The target was a thiol-disulfide isomerase from Bacteroidota.

Target sequence: MKVLLIALSCLWTFTTPVWETDFEKARQTAVNNHHLILLNFSGSDWCGPCIRLKNEFFNNTAFLTFADQQLVLLNADFPRSKKNQLSKEQQKRNDSLADKYNPEGHFPYTLLLDENGKVLKTWEGIPNTTPEGFVDQLKNTFHATGK

Starting minibinder sequence: NDLIEAAERVLKILREAGYSEEDDYVIRIVIELEELIEEYERSGKDEEIKEEVLRVARRARRYLRALGNGEAMRIIEEIIKVVEQ

All structures and binding effects here were computed rather than measured, with each outcome reflecting how a structure prediction model judged the interface.

## Round 1: E52L+R55N+L67F

On binder helix 3, E52 paired with target K92, R55 lay against K92 and salt-bridged D95, and L67 touched target R80. The mutant was predicted to bind far less avidly than its parent, the starting design, and was dropped. No reliable complex emerged. Lost charge pairing may have contributed, but no single mutation could be blamed.

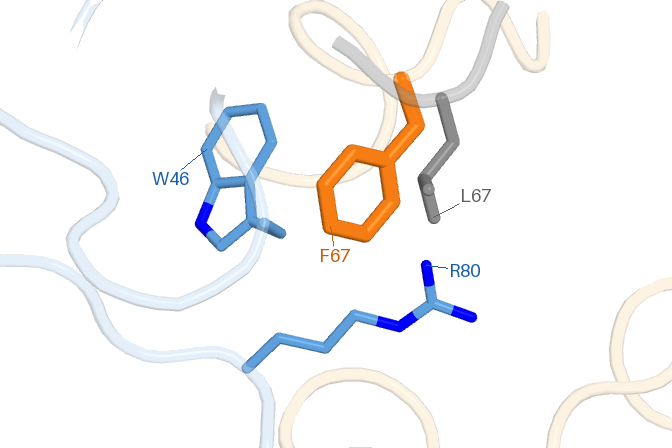
L67F near target W46 and R80, with the old side chain gray, the new one orange and target residues blue. These views use one predicted model apiece and draw its polar contacts as dashes; the text counts only contacts that most of the models share.

## Round 2: R58Q+Y63N+R65A

Along helix 3, R58 salt-bridged target D99, Y63 packed against and hydrogen-bonded target F78 and P79, and R65 held target E104. In the model, the combination sharply reduced affinity and was discarded. Q58 still touched D99, but N63 and A65 only grazed the target, and binder D24 and Y25 lost their bonds to target R80. The shorter side chains probably loosened the neighboring patch too.

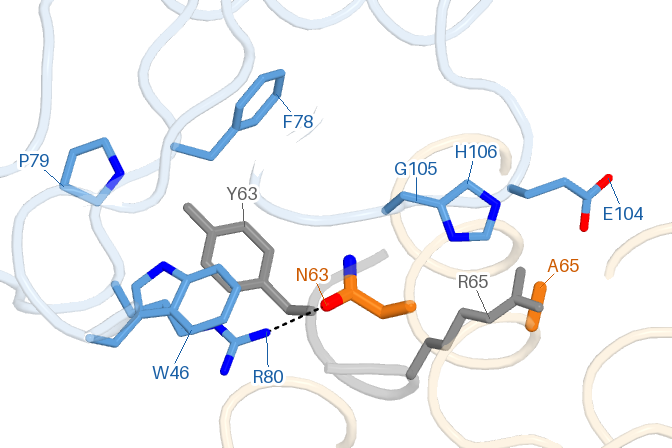
Y63N and R65A with target W46, F78, P79, R80 and E104.

## Round 3: R61L

Binder R61, on helix 3, only brushed target P103. According to the prediction, leucine made the binder much worse at holding the target, so arginine stayed. L61 found no lasting partner, binder L67 left target R80, and binder R55 sat near the like-charged target K92. These shifts did not readily explain so large a loss.

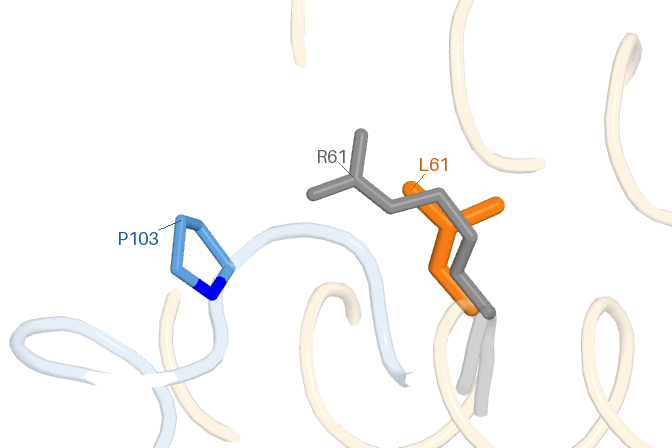
R61L beside target P103.

## Round 4: D24K

D24, in a binder loop, formed a salt bridge with target R80. The mutant was expected to bind about as avidly as the parent and was not kept. K24 made no stable contact and binder Y25 rearranged its hydrogen bonds, but binder D23 took over the bridge to R80, plausibly compensating.

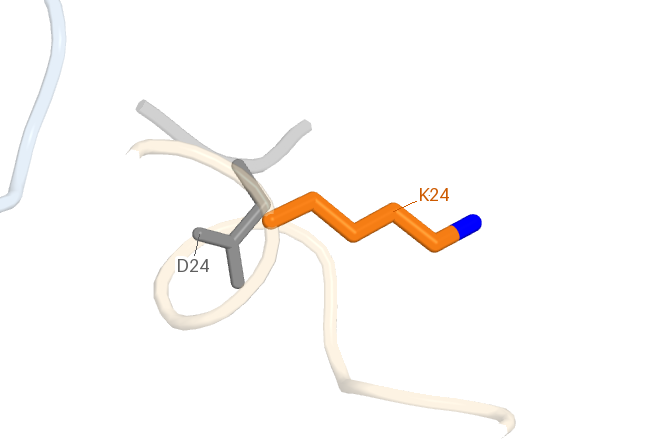
D24K, with the old binder laid onto the new pose and no target residue close enough to draw.

## Round 5: Y19F+R28K+R59Y

Binder loop residue Y19 grazed target R80, R28 on helix 2 skimmed target K82 and Q85, and R59 on helix 3 salt-bridged target D95. The set was computed to be strongly affinity-reducing and was rejected. The model could not place the binder with confidence. Losing the R59 bridge was a plausible cause, though it was not isolated.

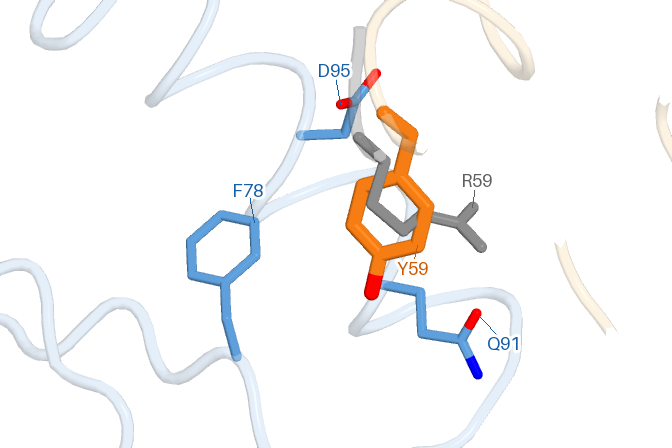
R59Y with target F78, Q91 and D95.

## Round 6: K12R+D23E+Y25M

Binder K12 (helix 1) and D23 (loop) had no steady partners. Y25, on helix 2, shared a backbone hydrogen bond with target R80, leaned on R80 and Q85, and hydrogen-bonded Q91. The prediction made this variant better at holding the target, and it became the parent.

E23 gained a backbone-to-backbone hydrogen bond with target K82. M25 gave up Q91 but kept its other contacts and added K82, while binder V26 settled against R80. R12 stayed out of contact. A closer fit along this target loop likely helped, though the credit could not be divided.

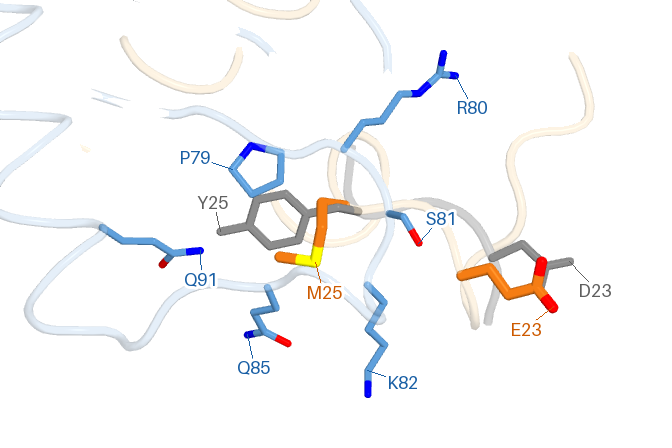
Y25M and D23E with target R80, K82, Q85 and Q91.

## Round 7: I29S

I29, on binder helix 2, had no persistent target contact. The serine variant was predicted to bind more avidly than the parent and replaced it. S29 made no contact either, but binder R58 and R59 gained packing against target D99 and Q91, respectively, and binder R55 lost its like-charge encounter with target K92. Binder E32 and Y63 gave up bonds to target K88 and F78. The benefit was presumably indirect, through a shift in seating.

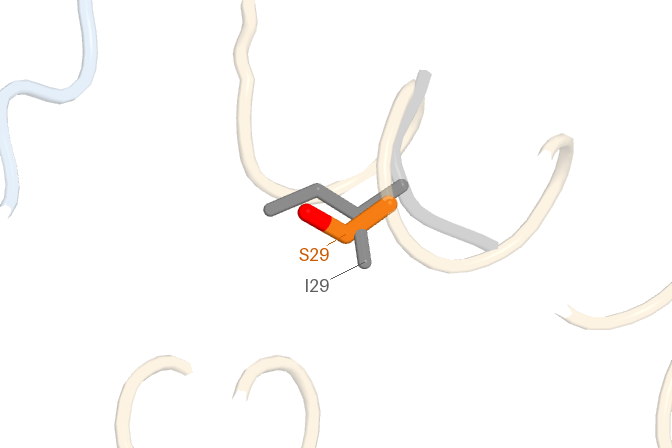
I29S, with no target residue near enough to show.

## Round 8: R61Y

Binder R61 still only skimmed target P103. Tyrosine was modelled as roughly affinity-neutral and was not adopted. Its ring rested on target E104, but that peripheral contact apparently added little.

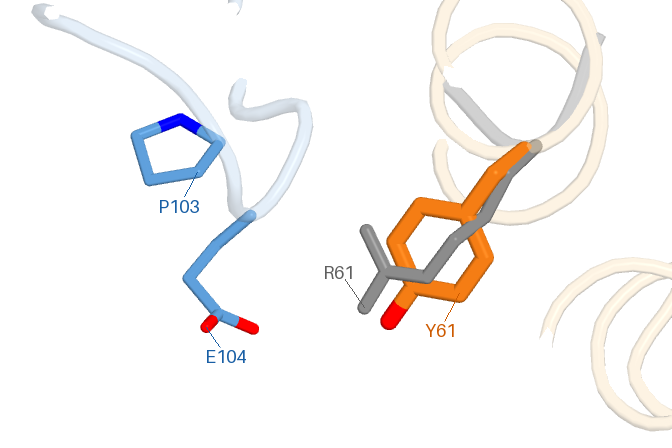
R61Y with target P103 and E104.

## Round 9: E23H

Binder loop residue E23 hydrogen-bonded target K82, backbone to backbone. By the prediction, histidine left the binder no better or worse at holding the target, and E23 stayed. H23 kept the bond, probably because a main-chain interaction depends little on the side chain.

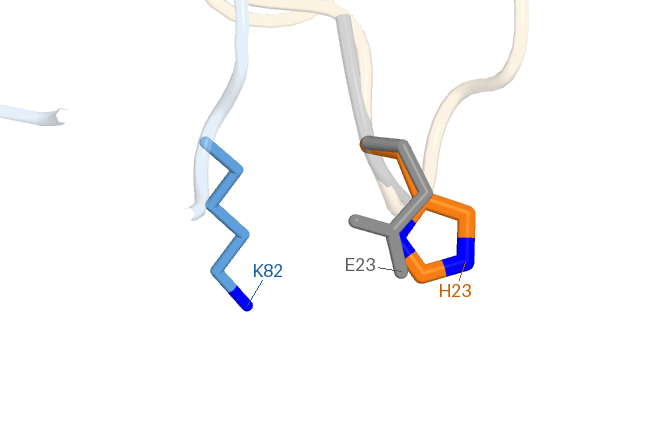
E23H beside target K82.

## Round 10: M25N+E52D+R59L

Binder M25 lay across target R80, K82 and Q85, and E52 paired with target K92. Binder R59 touched target F78, hydrogen-bonded Q91 and salt-bridged D95. The mutant was expected to bind far less avidly, so the parent stood. N25 bonded to the target backbone but lost K82 and Q85, D52 fell out of contact, and L59 retained only packing against F78 and Q91. Reduced packing and lost charge pairing may both have mattered.

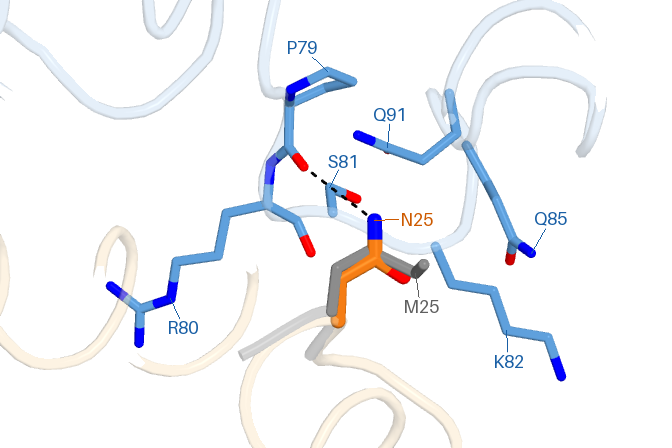
M25N with target P79, R80, K82 and Q85.

## Round 11: R59K

This time binder R59, set against target F78, Q91 and D95, changed alone. Lysine greatly reduced the computed affinity and was rejected. K59 kept the hydrogen bond and salt bridge but lost the packing, and binder Y63 and L67 came off target W46. Charge alone seemed insufficient, and arginine's broad, flat guanidinium group probably filled this site better.

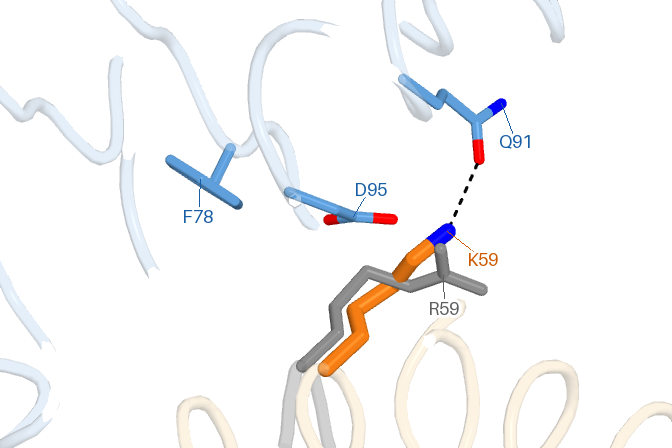
R59K among target F78, Q91 and D95.

## Round 12: R59Q+R65M+L67Y

On helix 3, R59 engaged target F78, Q91 and D95, R65 hydrogen-bonded the backbone of target E104, and L67 touched target W46. The prediction left this binder much worse at holding the target, and it was dropped. There was no trustworthy pose to inspect, though round 11 made the loss of R59 a likely contributor.

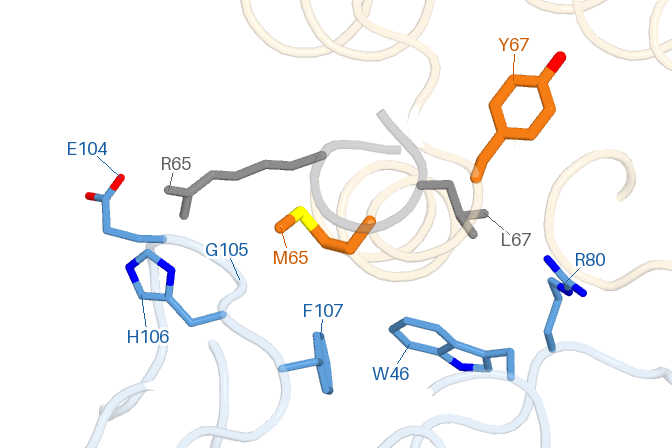
R65M and L67Y with target W46, R80, E104 and F107.

## Round 13: L67A

Binder L67 rested against target W46. The alanine variant was predicted to bind about as avidly as the parent, which was retained. A67 lost contact, and binder Y63 traded W46 for target R80. A bulky side chain at 67 therefore seemed dispensable.

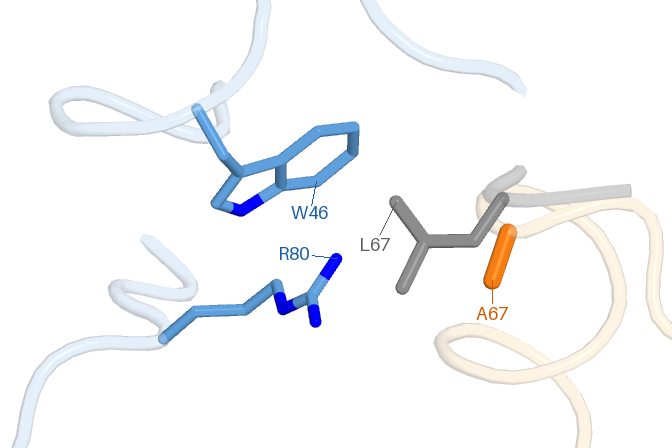
L67A near target W46 and R80.

## Round 14: R61L+Y63F+M73V

Binder R61 grazed target P103, Y63 touched target W46 and F78 and hydrogen-bonded the P79 backbone, and M73 on helix 4 had no partner. Together the mutations were about affinity-neutral in the model and were not carried forward. F63 kept the aromatic packing, suggesting that the ring mattered more than the hydroxyl. The contacts did not explain why R61L was tolerated here but not in round 3; both the parent and the accompanying mutations differed.

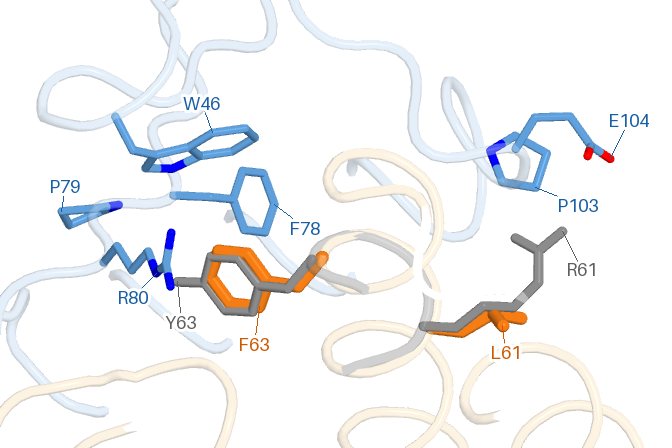
Y63F and R61L with target W46, F78, P79 and P103.

## Round 15: E22Q

Binder loop residue E22 made only glancing contact with target K82. According to the prediction, glutamine left the hold on the target essentially unchanged, and the parent stayed. Q22 was just as marginal, so the charge had probably contributed little.

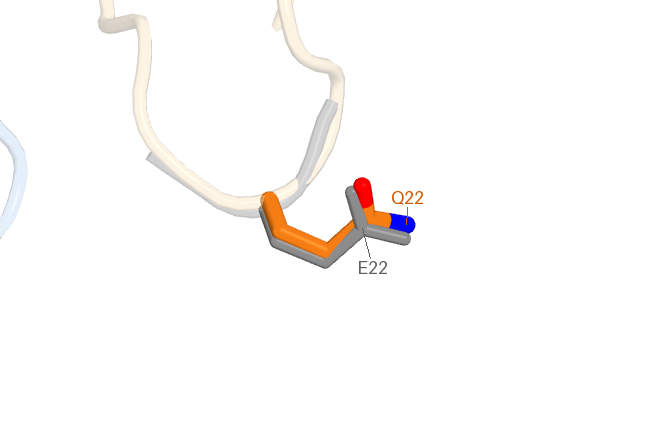
E22Q, with no target residue within drawing range.

## Round 16: R61K

Binder R61 sat at the fringe of the interface, by target P103. The lysine variant was expected to bind about as avidly as the parent and was set aside. K61 had no steady partner and binder Y63 slipped off target W46, apparently at little cost.

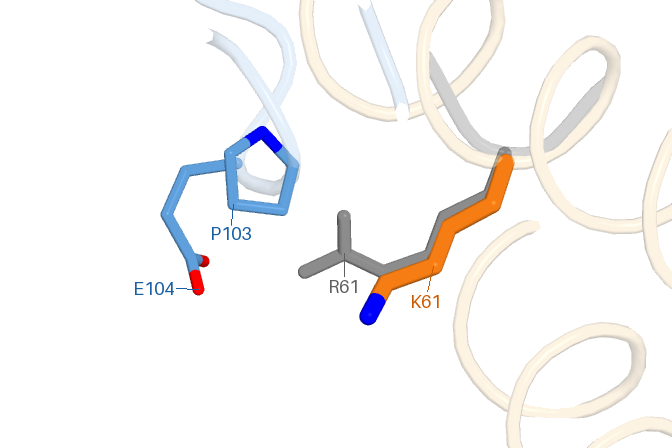
R61K near target P103 and E104.

## Round 17: R58I+R61M+R65H

On helix 3, R58 leaned on target D99, R61 brushed target P103, and R65 bonded to target E104. Replacing them was computed to cut affinity sharply, and the parent remained. No dependable binding mode was found. Removing so much positive charge near acidic target residues may have been responsible.

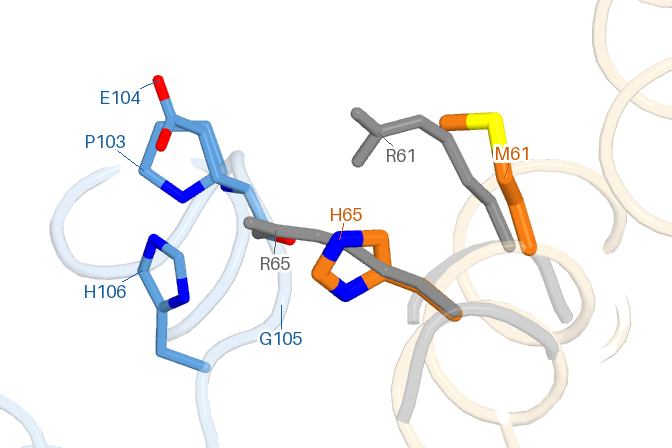
R65H and R61M with target P103, E104, G105 and H106.

## Round 18: R55Y+R58L+R65M

Binder R55 touched target K92 and salt-bridged D95, R58 met target D99, and R65 hydrogen-bonded target E104. The model rated this variant far worse at holding the target, and it was discarded. Y55 still lay against K92 and D95, and M65 against E104 and G105, but their polar bonds were gone, and L58 hardly reached D99. Nonpolar contact seemed a poor substitute for arginine on this acidic surface.

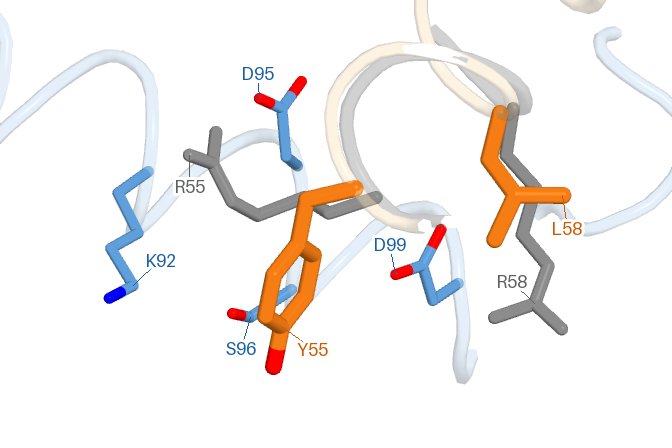
R55Y and R58L with target K92, D95, S96 and D99.

## Round 19: E52Q

E52, on binder helix 3, salt-bridged target K92. The mutant was predicted to bind about as avidly as the parent and was not kept. Q52 lost the contact, suggesting that this bridge was worth little and that other mutations drove the losses in rounds 1 and 10.

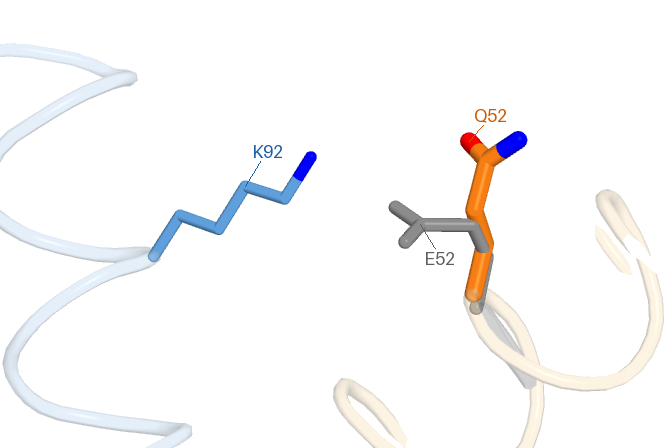
E52Q beside target K92.

## The final design

The best design carried K12R+D23E+Y25M from round 6 and I29S from round 7. It was predicted to bind far better than the start, with a confidently modelled interface.

Final sequence: NDLIEAAERVLRILREAGYSEEEDMVIRSVIELEELIEEYERSGKDEEIKEEVLRVARRARRYLRALGNGEAMRIIEEIIKVVEQ

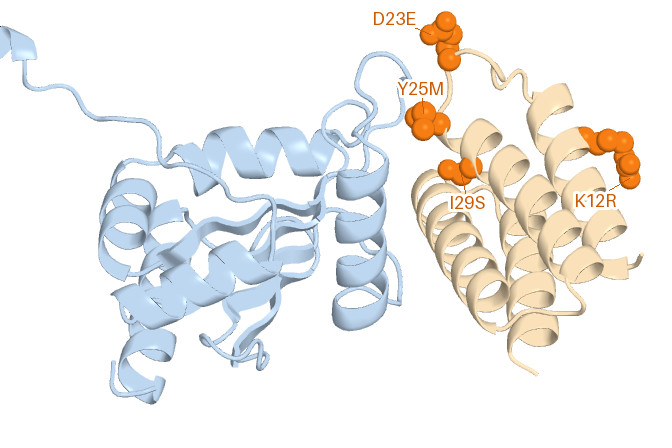
The final complex, with the target pale blue, the binder pale orange and side chains that differ from the start as orange spheres.

The predictions favored an arginine-rich binder helix 3, with R55, R58, R59 and R62 facing target D95 and D99, and R65 reaching target E104. The evidence was clearest at 59, where even lysine fell far short. Positions 55, 58 and 65 changed only in combinations, and 62 was never varied. An aromatic ring at binder position 63 appeared to suit target W46 and F78, with binder A66 fitting against target W46 and F107.

Along the target's R80 to Q85 loop, the predictions favored backbone hydrogen bonds from binder positions 23 and 25 and an acidic side chain near R80. The best design also had a flexible, nonpolar methionine at 25, and serine was preferred to isoleucine at 29 despite making no steady contact.

Binder positions 22, 23, 24, 52 and 67 tolerated the single substitutions tried, while 61 depended on context. The changes to avoid, by these predictions, were replacing R59, stripping several helix 3 arginines at once and, less certainly, putting small polar residues at 25 or 63.